# Mutating a minibinder against PapB

The target was the P pili regulatory protein PapB from Enterobacterales.

Target sequence: MLIPGKVPEDFFWALIELSPLRSEKVIRALRDFLVLGYTRKEACEKYGVSYGYFSVALKRTRHVNNIIYQLMHSYISESSCKDRERNKSDTC

Starting minibinder: SSLSKKEKFIEFARELKRLFKERAPGASPERARRIRRAARAILLAFARELGGSEEEVEEILAQ

Folding the sequences together gives this model.
Amino acid sequence: MLIPGKVPEDFFWALIELSPLRSEKVIRALRDFLVLGYTRKEACEKYGVSYGYFSVALKRTRHVNNIIYQLMHSYISESSCKDRERNKSDTC
Amino acid sequence: SSLSKKEKFIEFARELKRLFKERAPGASPERARRIRRAARAILLAFARELGGSEEEVEEILAQ
Repeated sequence: MLIPGKVPEDFFWALIELSPLRSEKVIRALRDFLVLGYTRKEACEKYGVSYGYFSVALKRTRHVNNIIYQLMHSYISESSCKDRERNKSDTC
Repeated sequence: SSLSKKEKFIEFARELKRLFKERAPGASPERARRIRRAARAILLAFARELGGSEEEVEEILAQ
């Protein structure tokens, strides 16, 4: 989970490199938010990024993080490939 | 379940390299360097939890 202000800087840049994000402005705003702990409002206003665009960019960054953690768990856990019933009932 | 913790880390590292290559096909030399740095950062972040060493990370990335 990417907690604002708690993301290590090198890890942040790794997520960006794996992401489709290419806008320097939104990437800098994401860094201020995730690495430095500025608020969403502060980061967006500083770089002139709309809140909607920031929200999409943040969602994409979190998705990349989730893929990395899923990949790690699949190689660490011996039972990771075993269960595919998580959406069986679509409980939401 | 026959794989050691270290062997599982190596498999994770190999798959991570493949994931990076899939996300940046035809990358410029400059982007390829950034991708390699990014892979290193991820592997080092998990090395302590996965039983890997910094030396092993560098060996994997040098391939």

All structures and binding outcomes described here were computed rather than measured.

## Beside target Y75 and F11

Step 1 made E15P in the binder's helix 1, where the glutamate lay against target Y75. The modelled interaction got weaker, so the starting design remained the reference, the best design so far and the basis for the next step. The variant could not be placed reliably on the target, leaving its contacts unknown. Proline lacks the backbone NH that a helix uses for hydrogen bonding, and it may have disturbed this turn.

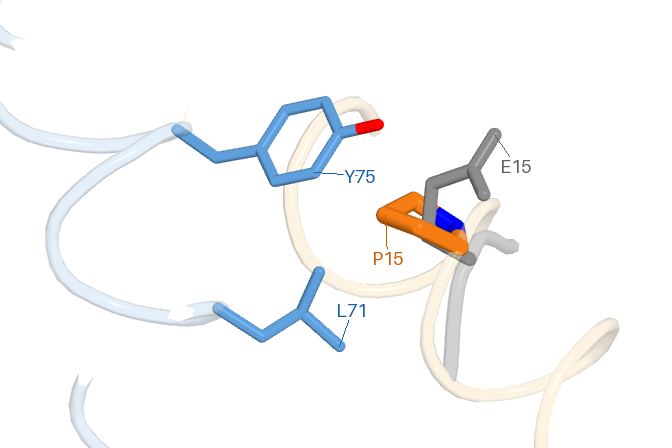
E15P near target L71 and Y75, with the variant overlaid on the earlier pose, the old side chain in gray, the new one in orange and target residues in blue. Here and below, any dashes link polar atoms that lie close in one sampled model; the text counts only contacts that most of the models share.

Step 2 introduced A41V in helix 2, at an alanine that touched target D10. The variant was expected to be a stronger binder and became the reference. Valine reached target F11 and A14 as well as D10, so its extra methyl groups probably filled space over a nonpolar patch. Nearby, binder R34 took over from I35 in packing against target E17.

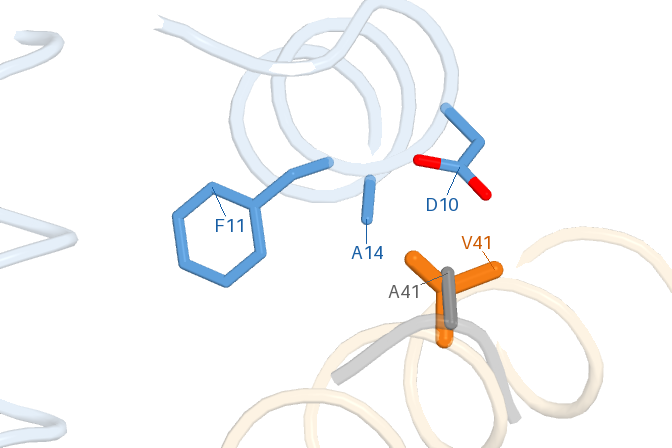
A41V with target D10, F11 and A14.

One turn along helix 2, step 3 made A45F, replacing an alanine that rested on target F11. The modelled interaction got stronger, and the mutation was kept. Phenylalanine touched both target P8 and F11, although binder V41 lost its contact with F11. A broad aromatic ring likely covered these hydrophobic side chains better than a methyl group could.

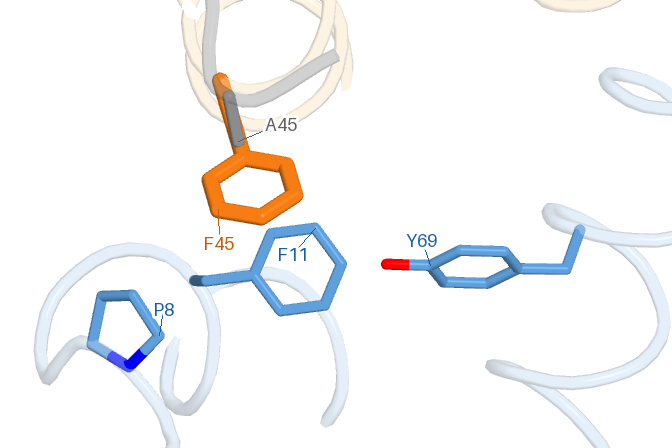
A45F beside target P8, F11 and Y69.

## Around target M72 and A14

Step 4 combined F12P/A38S. In helix 1, F12 had contacted target L71, M72, Y75 and I76, while A38 in helix 2 faced target A14 and E17. Together the mutations strengthened the modelled interaction, and both were carried forward.

P12 retained target M72 and Y75, and S38 kept the alanine's partners. Binder F9 and L16 now met target M72, and binder R23 formed a hydrogen bond to the backbone of target L18, while binder E15 and L50 let go of target Y75 and I76, respectively. Removing the large ring may have let helix 1 settle closer, outweighing proline's usual cost in a helix, but neither mutation could be credited alone.

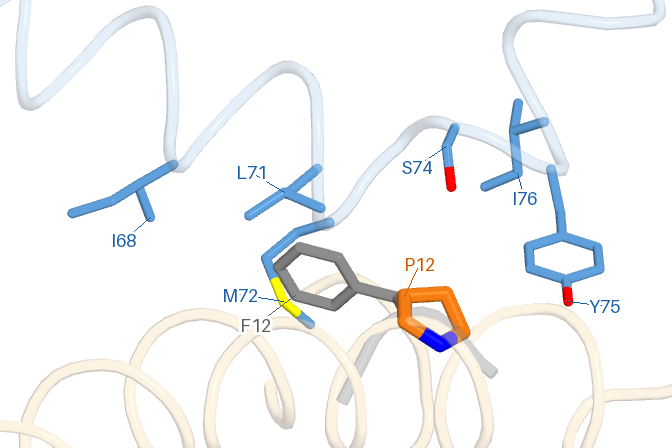
F12P with target I68, L71, M72, S74, Y75 and I76.

Step 5 tried P12R/R23K in helix 1. P12 sat against target M72 and Y75, and R23 both packed against target L18 and bonded to its backbone. This design was expected to be a weaker binder, and the reference stood. R12 touched only target M72, while K23 merely grazed L18 and made no hydrogen bond to it. Lysine's shorter reach could explain that loss, though the poorer coverage of target Y75, which binder E11 also left, may have mattered as much.

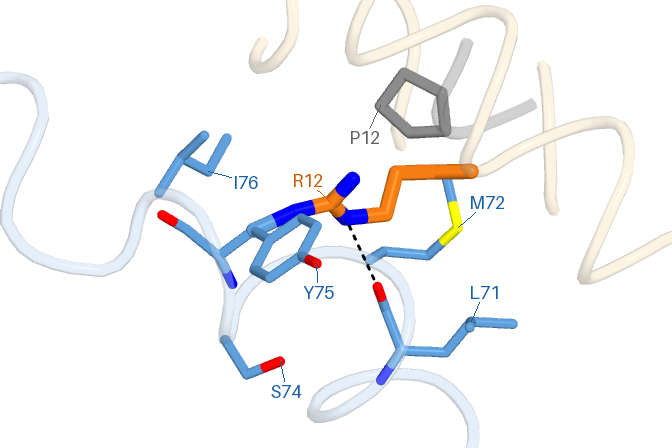
P12R among target L71, M72, S74, Y75 and I76.

In step 6, P12Y alone replaced the proline lying on target M72 and Y75. The modelled interaction got much weaker, and proline stayed. Tyrosine itself was well connected, touching target L71, M72 and Y75 and hydrogen bonding to the backbone of I68. However, binder F9 and L16 lost target M72, and binder F46 lost target H73. Like the original phenylalanine, the ring probably held its neighbours off the target, a cost invisible from its own contacts.

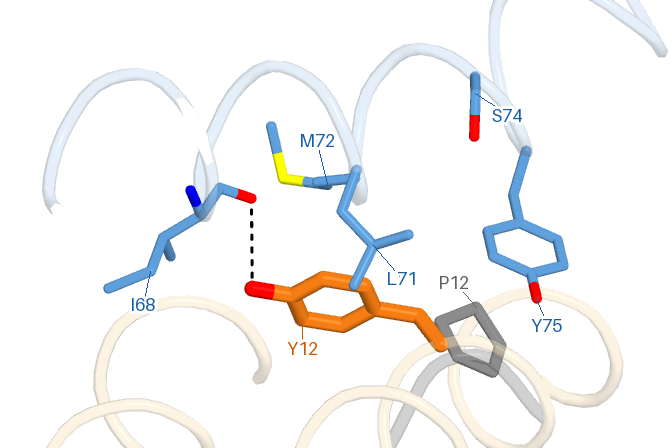
P12Y with target I68, L71, M72, S74 and Y75.

Step 7 made I42W in helix 2, where isoleucine nestled among target F11, A14 and I68. The result was expected to be a far weaker binder and was set aside. Tryptophan kept those partners and added target L15 and N65, so lost contacts did not explain the outcome. The rigid indole may have been too large to sit between the target's helices without strain.

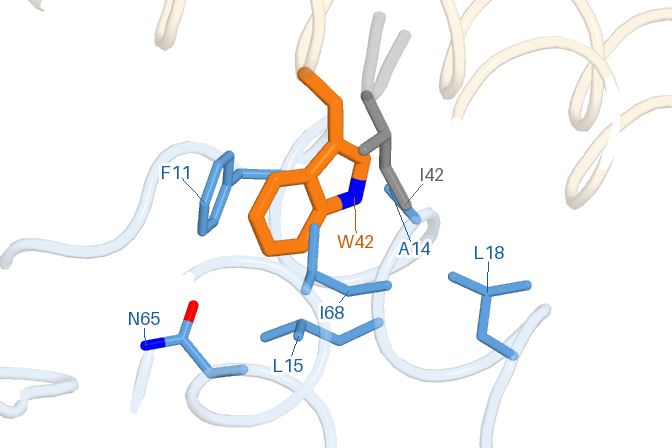
I42W among target F11, A14, L15, L18, N65 and I68.

Step 8 paired K8Q/P12R in helix 1, changing a lysine that touched target I76 and the proline on target M72 and Y75. The modelled interaction weakened, and neither mutation was kept. Q8 still met I76, while R12 hydrogen bonded to the backbone of target M72 and S74 and lay along M72, H73 and I76. As in step 5, binder positions 11 and 12 both lost target Y75. The new bonds perhaps failed to repay that loss and the cost of ordering a flexible arginine, although P12R was never tested alone.

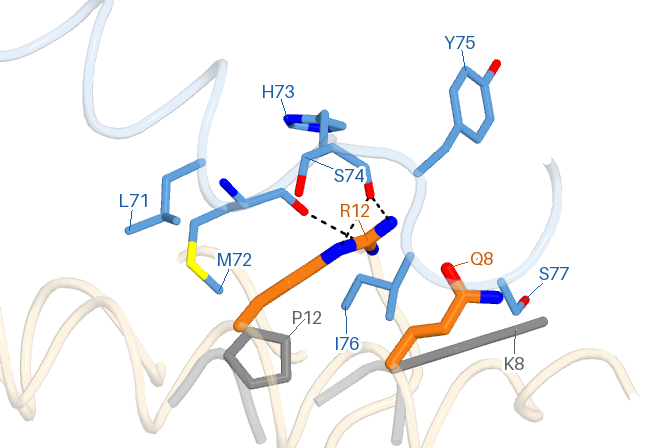
K8Q/P12R beside the target stretch from L71 to S77.

## The target face from F11 to L18

Step 9 made F45V, exchanging the helix 2 ring that rested on target F11. A weaker binder was predicted, so phenylalanine remained. Valine still touched F11, and binder V41 regained that partner, so the contacts alone gave no clear cause. Together with step 3, the result suggested that this position benefited from a large nonpolar surface that neither alanine nor valine supplied.

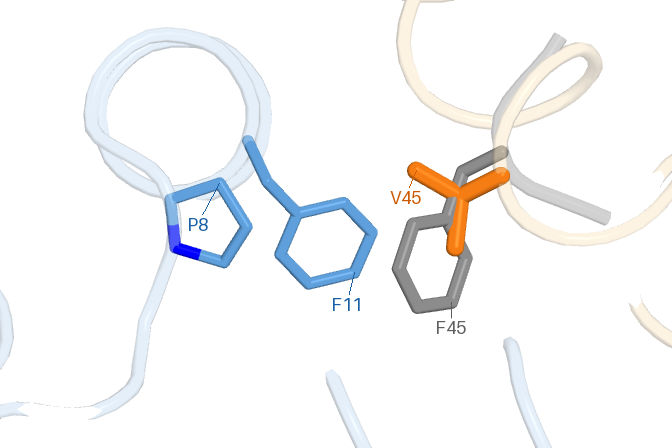
F45V with target P8 and F11.

With F20W, step 10 altered the helix 1 phenylalanine that leaned on target L18. The modelled interaction became much weaker, leaving the reference unchanged. Tryptophan touched the same leucine, and no other contact changed to account for the drop. The space may have suited a compact, wholly nonpolar ring better than a wider one carrying an NH group.

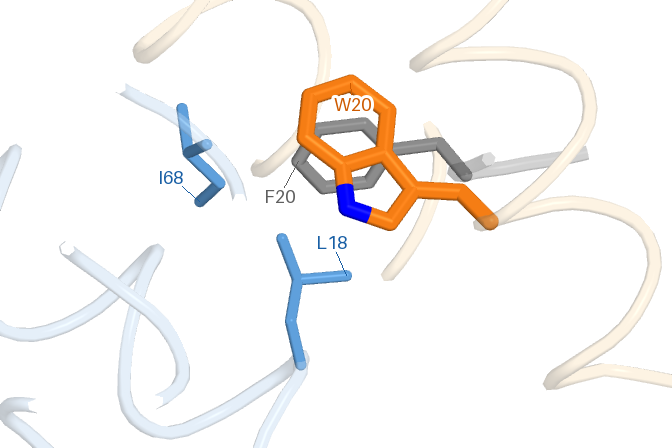
F20W near target L18 and I68.

Step 11 tested I42L at the helix 2 isoleucine contacting target F11, A14 and I68. This variant was expected to be a stronger binder and became the reference. Leucine kept F11 and A14 but gave up I68, and binder F20 gained a contact with target E17. Leucine matches isoleucine in size but branches farther from the backbone and is more at home in a helix. Given the tryptophan result, shape probably mattered more here than added bulk.

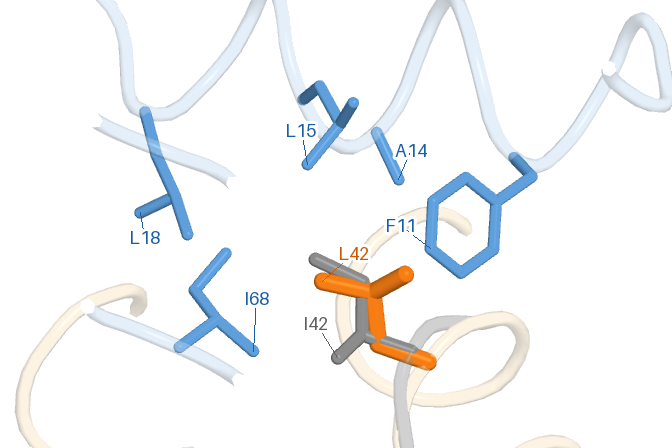
I42L among target F11, A14, L15, L18 and I68.

## Across the helix 1 and helix 2 faces

Step 12 introduced E7L/L16K in helix 1. E7 only brushed target Y75, whereas L16 packed against target I68, L71 and M72. The modelled interaction got weaker, and the pair was dropped. L7 found no lasting partner, and K16 kept only L71. The binder shifted, picking up target I67 while its F9 and P12 left target M72 and its E11 left Y75. Placing a charge on a hydrophobic surface was the likelier cause, though the mutations were not separated.

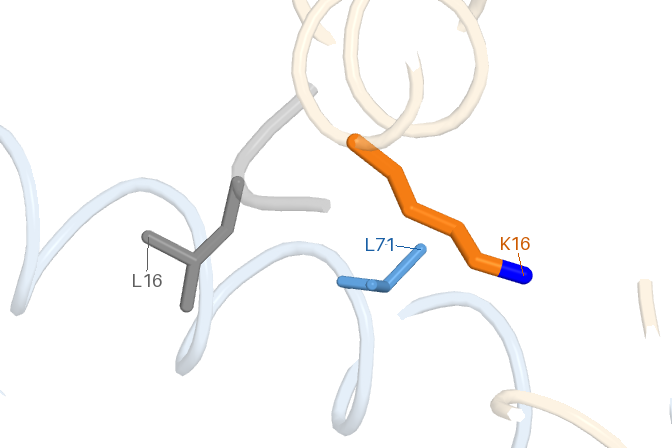
L16K beside target L71, with the earlier binder overlaid on the new pose.

Step 13 made S38A/F45D in helix 2, where S38 touched target A14 and E17 and F45 now lay on target F11 and Y69. The design was expected to bind more weakly and was not adopted. A38 added target L18, and D45 kept only F11. Again the binder moved, with its R23 reaching target S19 and P20 as helix 1 lost contacts with target M72 and Y75. A small, charged aspartate plausibly suited the aromatic patch poorly, in line with the other results at position 45, but S38A may have contributed.

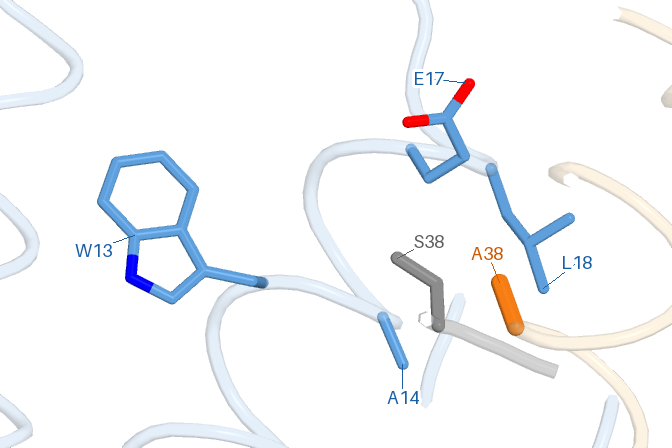
S38A with target W13, A14, E17 and L18.

## The flanks of the interface

Step 14 placed L50W toward the end of helix 2, where leucine contacted target M72. The modelled interaction got much weaker, and leucine was retained. Tryptophan spread over target M72, Y75 and I76, but binder F9 and L16 lost M72 and binder E11 lost Y75. The indole apparently competed with helix 1 for the same surface.

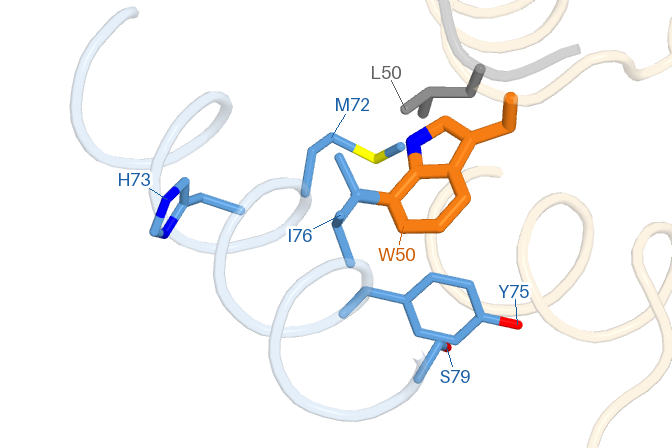
L50W with target M72, H73, Y75, I76 and S79.

Step 15 combined L19M/I35L. L19 in helix 1 had touched target L71, and I35 in helix 2 had touched target E17. A stronger binder was predicted, and both mutations entered the reference. M19 switched to target L18, while L35 stayed on E17. Flexible methionine may have found a better hydrophobic fit, and leucine may have steadied helix 2, but their separate contributions remained unknown.

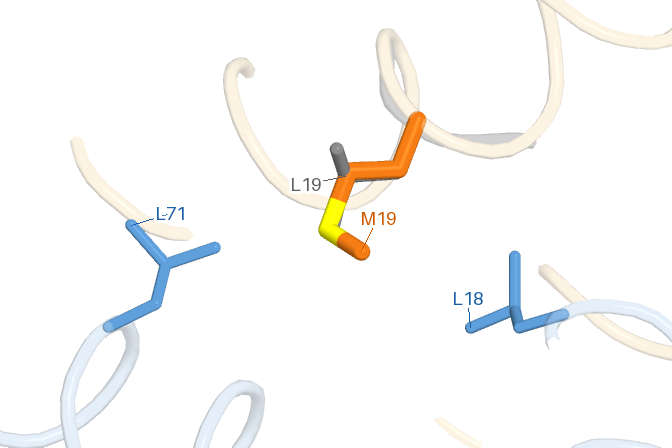
L19M with target L18 and L71.

Step 16 made A62S in helix 3, at an alanine with no persistent target contact. The modelled interaction was essentially unchanged, and the reference kept alanine. Serine found no steady partner either, and so small a change away from the interface probably had little to affect.

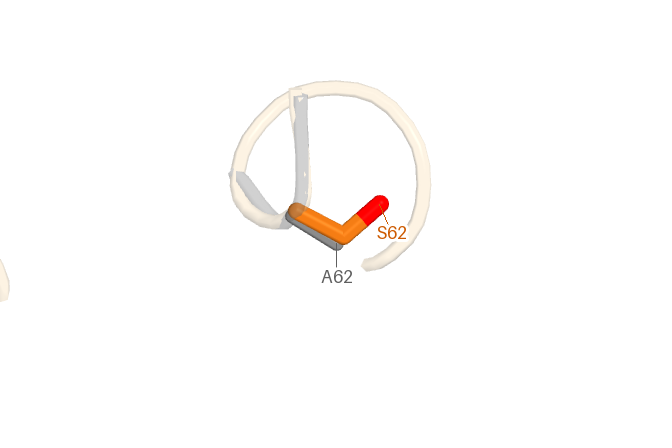
A62S with the earlier binder overlaid on the new pose and no target residue near enough to draw.

Step 17 applied L50W to the reference that now carried L19M/I35L, with L50 still resting on target M72. The modelled interaction weakened, and the mutation was discarded. This time tryptophan touched target Y69, M72, H73 and I76, while binder F46 lost H73. The penalty was smaller than in step 14, but in both settings the ring seemed to gain contacts at its neighbours' expense.

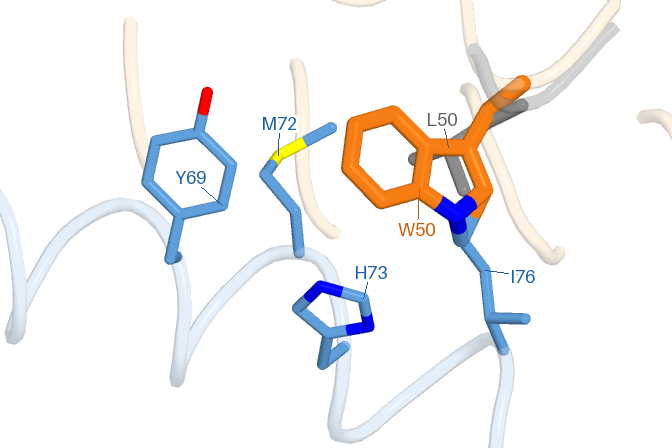
L50W with target Y69, M72, H73 and I76.

## The whole interface

The best design was the reference from step 15, carrying F12P/L19M/I35L/A38S/A41V/I42L/A45F. It was expected to be a far stronger binder than the starting design, and its interface was predicted with confidence.

Final sequence: SSLSKKEKFIEPARELKRMFKERAPGASPERARRLRRSARVLLLFFARELGGSEEEVEEILAQ

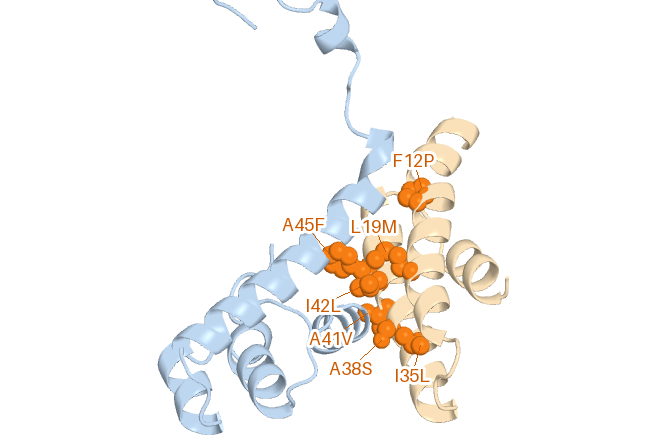
The final complex, with the target in pale blue, the binder in pale orange and side chains that differ from the start as orange spheres.

The predictions favored a mostly hydrophobic face built from two helices. On helix 2, they preferred valine at 41 beside target D10, leucine at 42 on target F11 and A14, and phenylalanine at 45 over target F11 and Y69. Binder F46, never varied, spanned target I68, Y69, M72 and H73. Target M72 was shared with binder F9, P12, L16 and L50, an arrangement that fared best with a compact residue at 12 and leucines at 16 and 50.

Target L18 was covered by binder M19 and F20, with R23 hydrogen bonding to its backbone, while binder L35 and S38 lay against target E17. Binder R34 formed a salt bridge with E17, binder E49 hydrogen bonded to target H73, and binder R31 remained near the like charge of target R22, though no mutation tested those pairings.

The predictions disfavored tryptophan at 20, 42 and 50, tyrosine at 12, proline at 15 and smaller side chains at 45. On the less direct evidence of paired mutations, they also argued against charges at 12, 16 and 45 and lysine at 23. Overall, they favored side chains that fitted their own patch of PapB while leaving their neighbours in contact with it.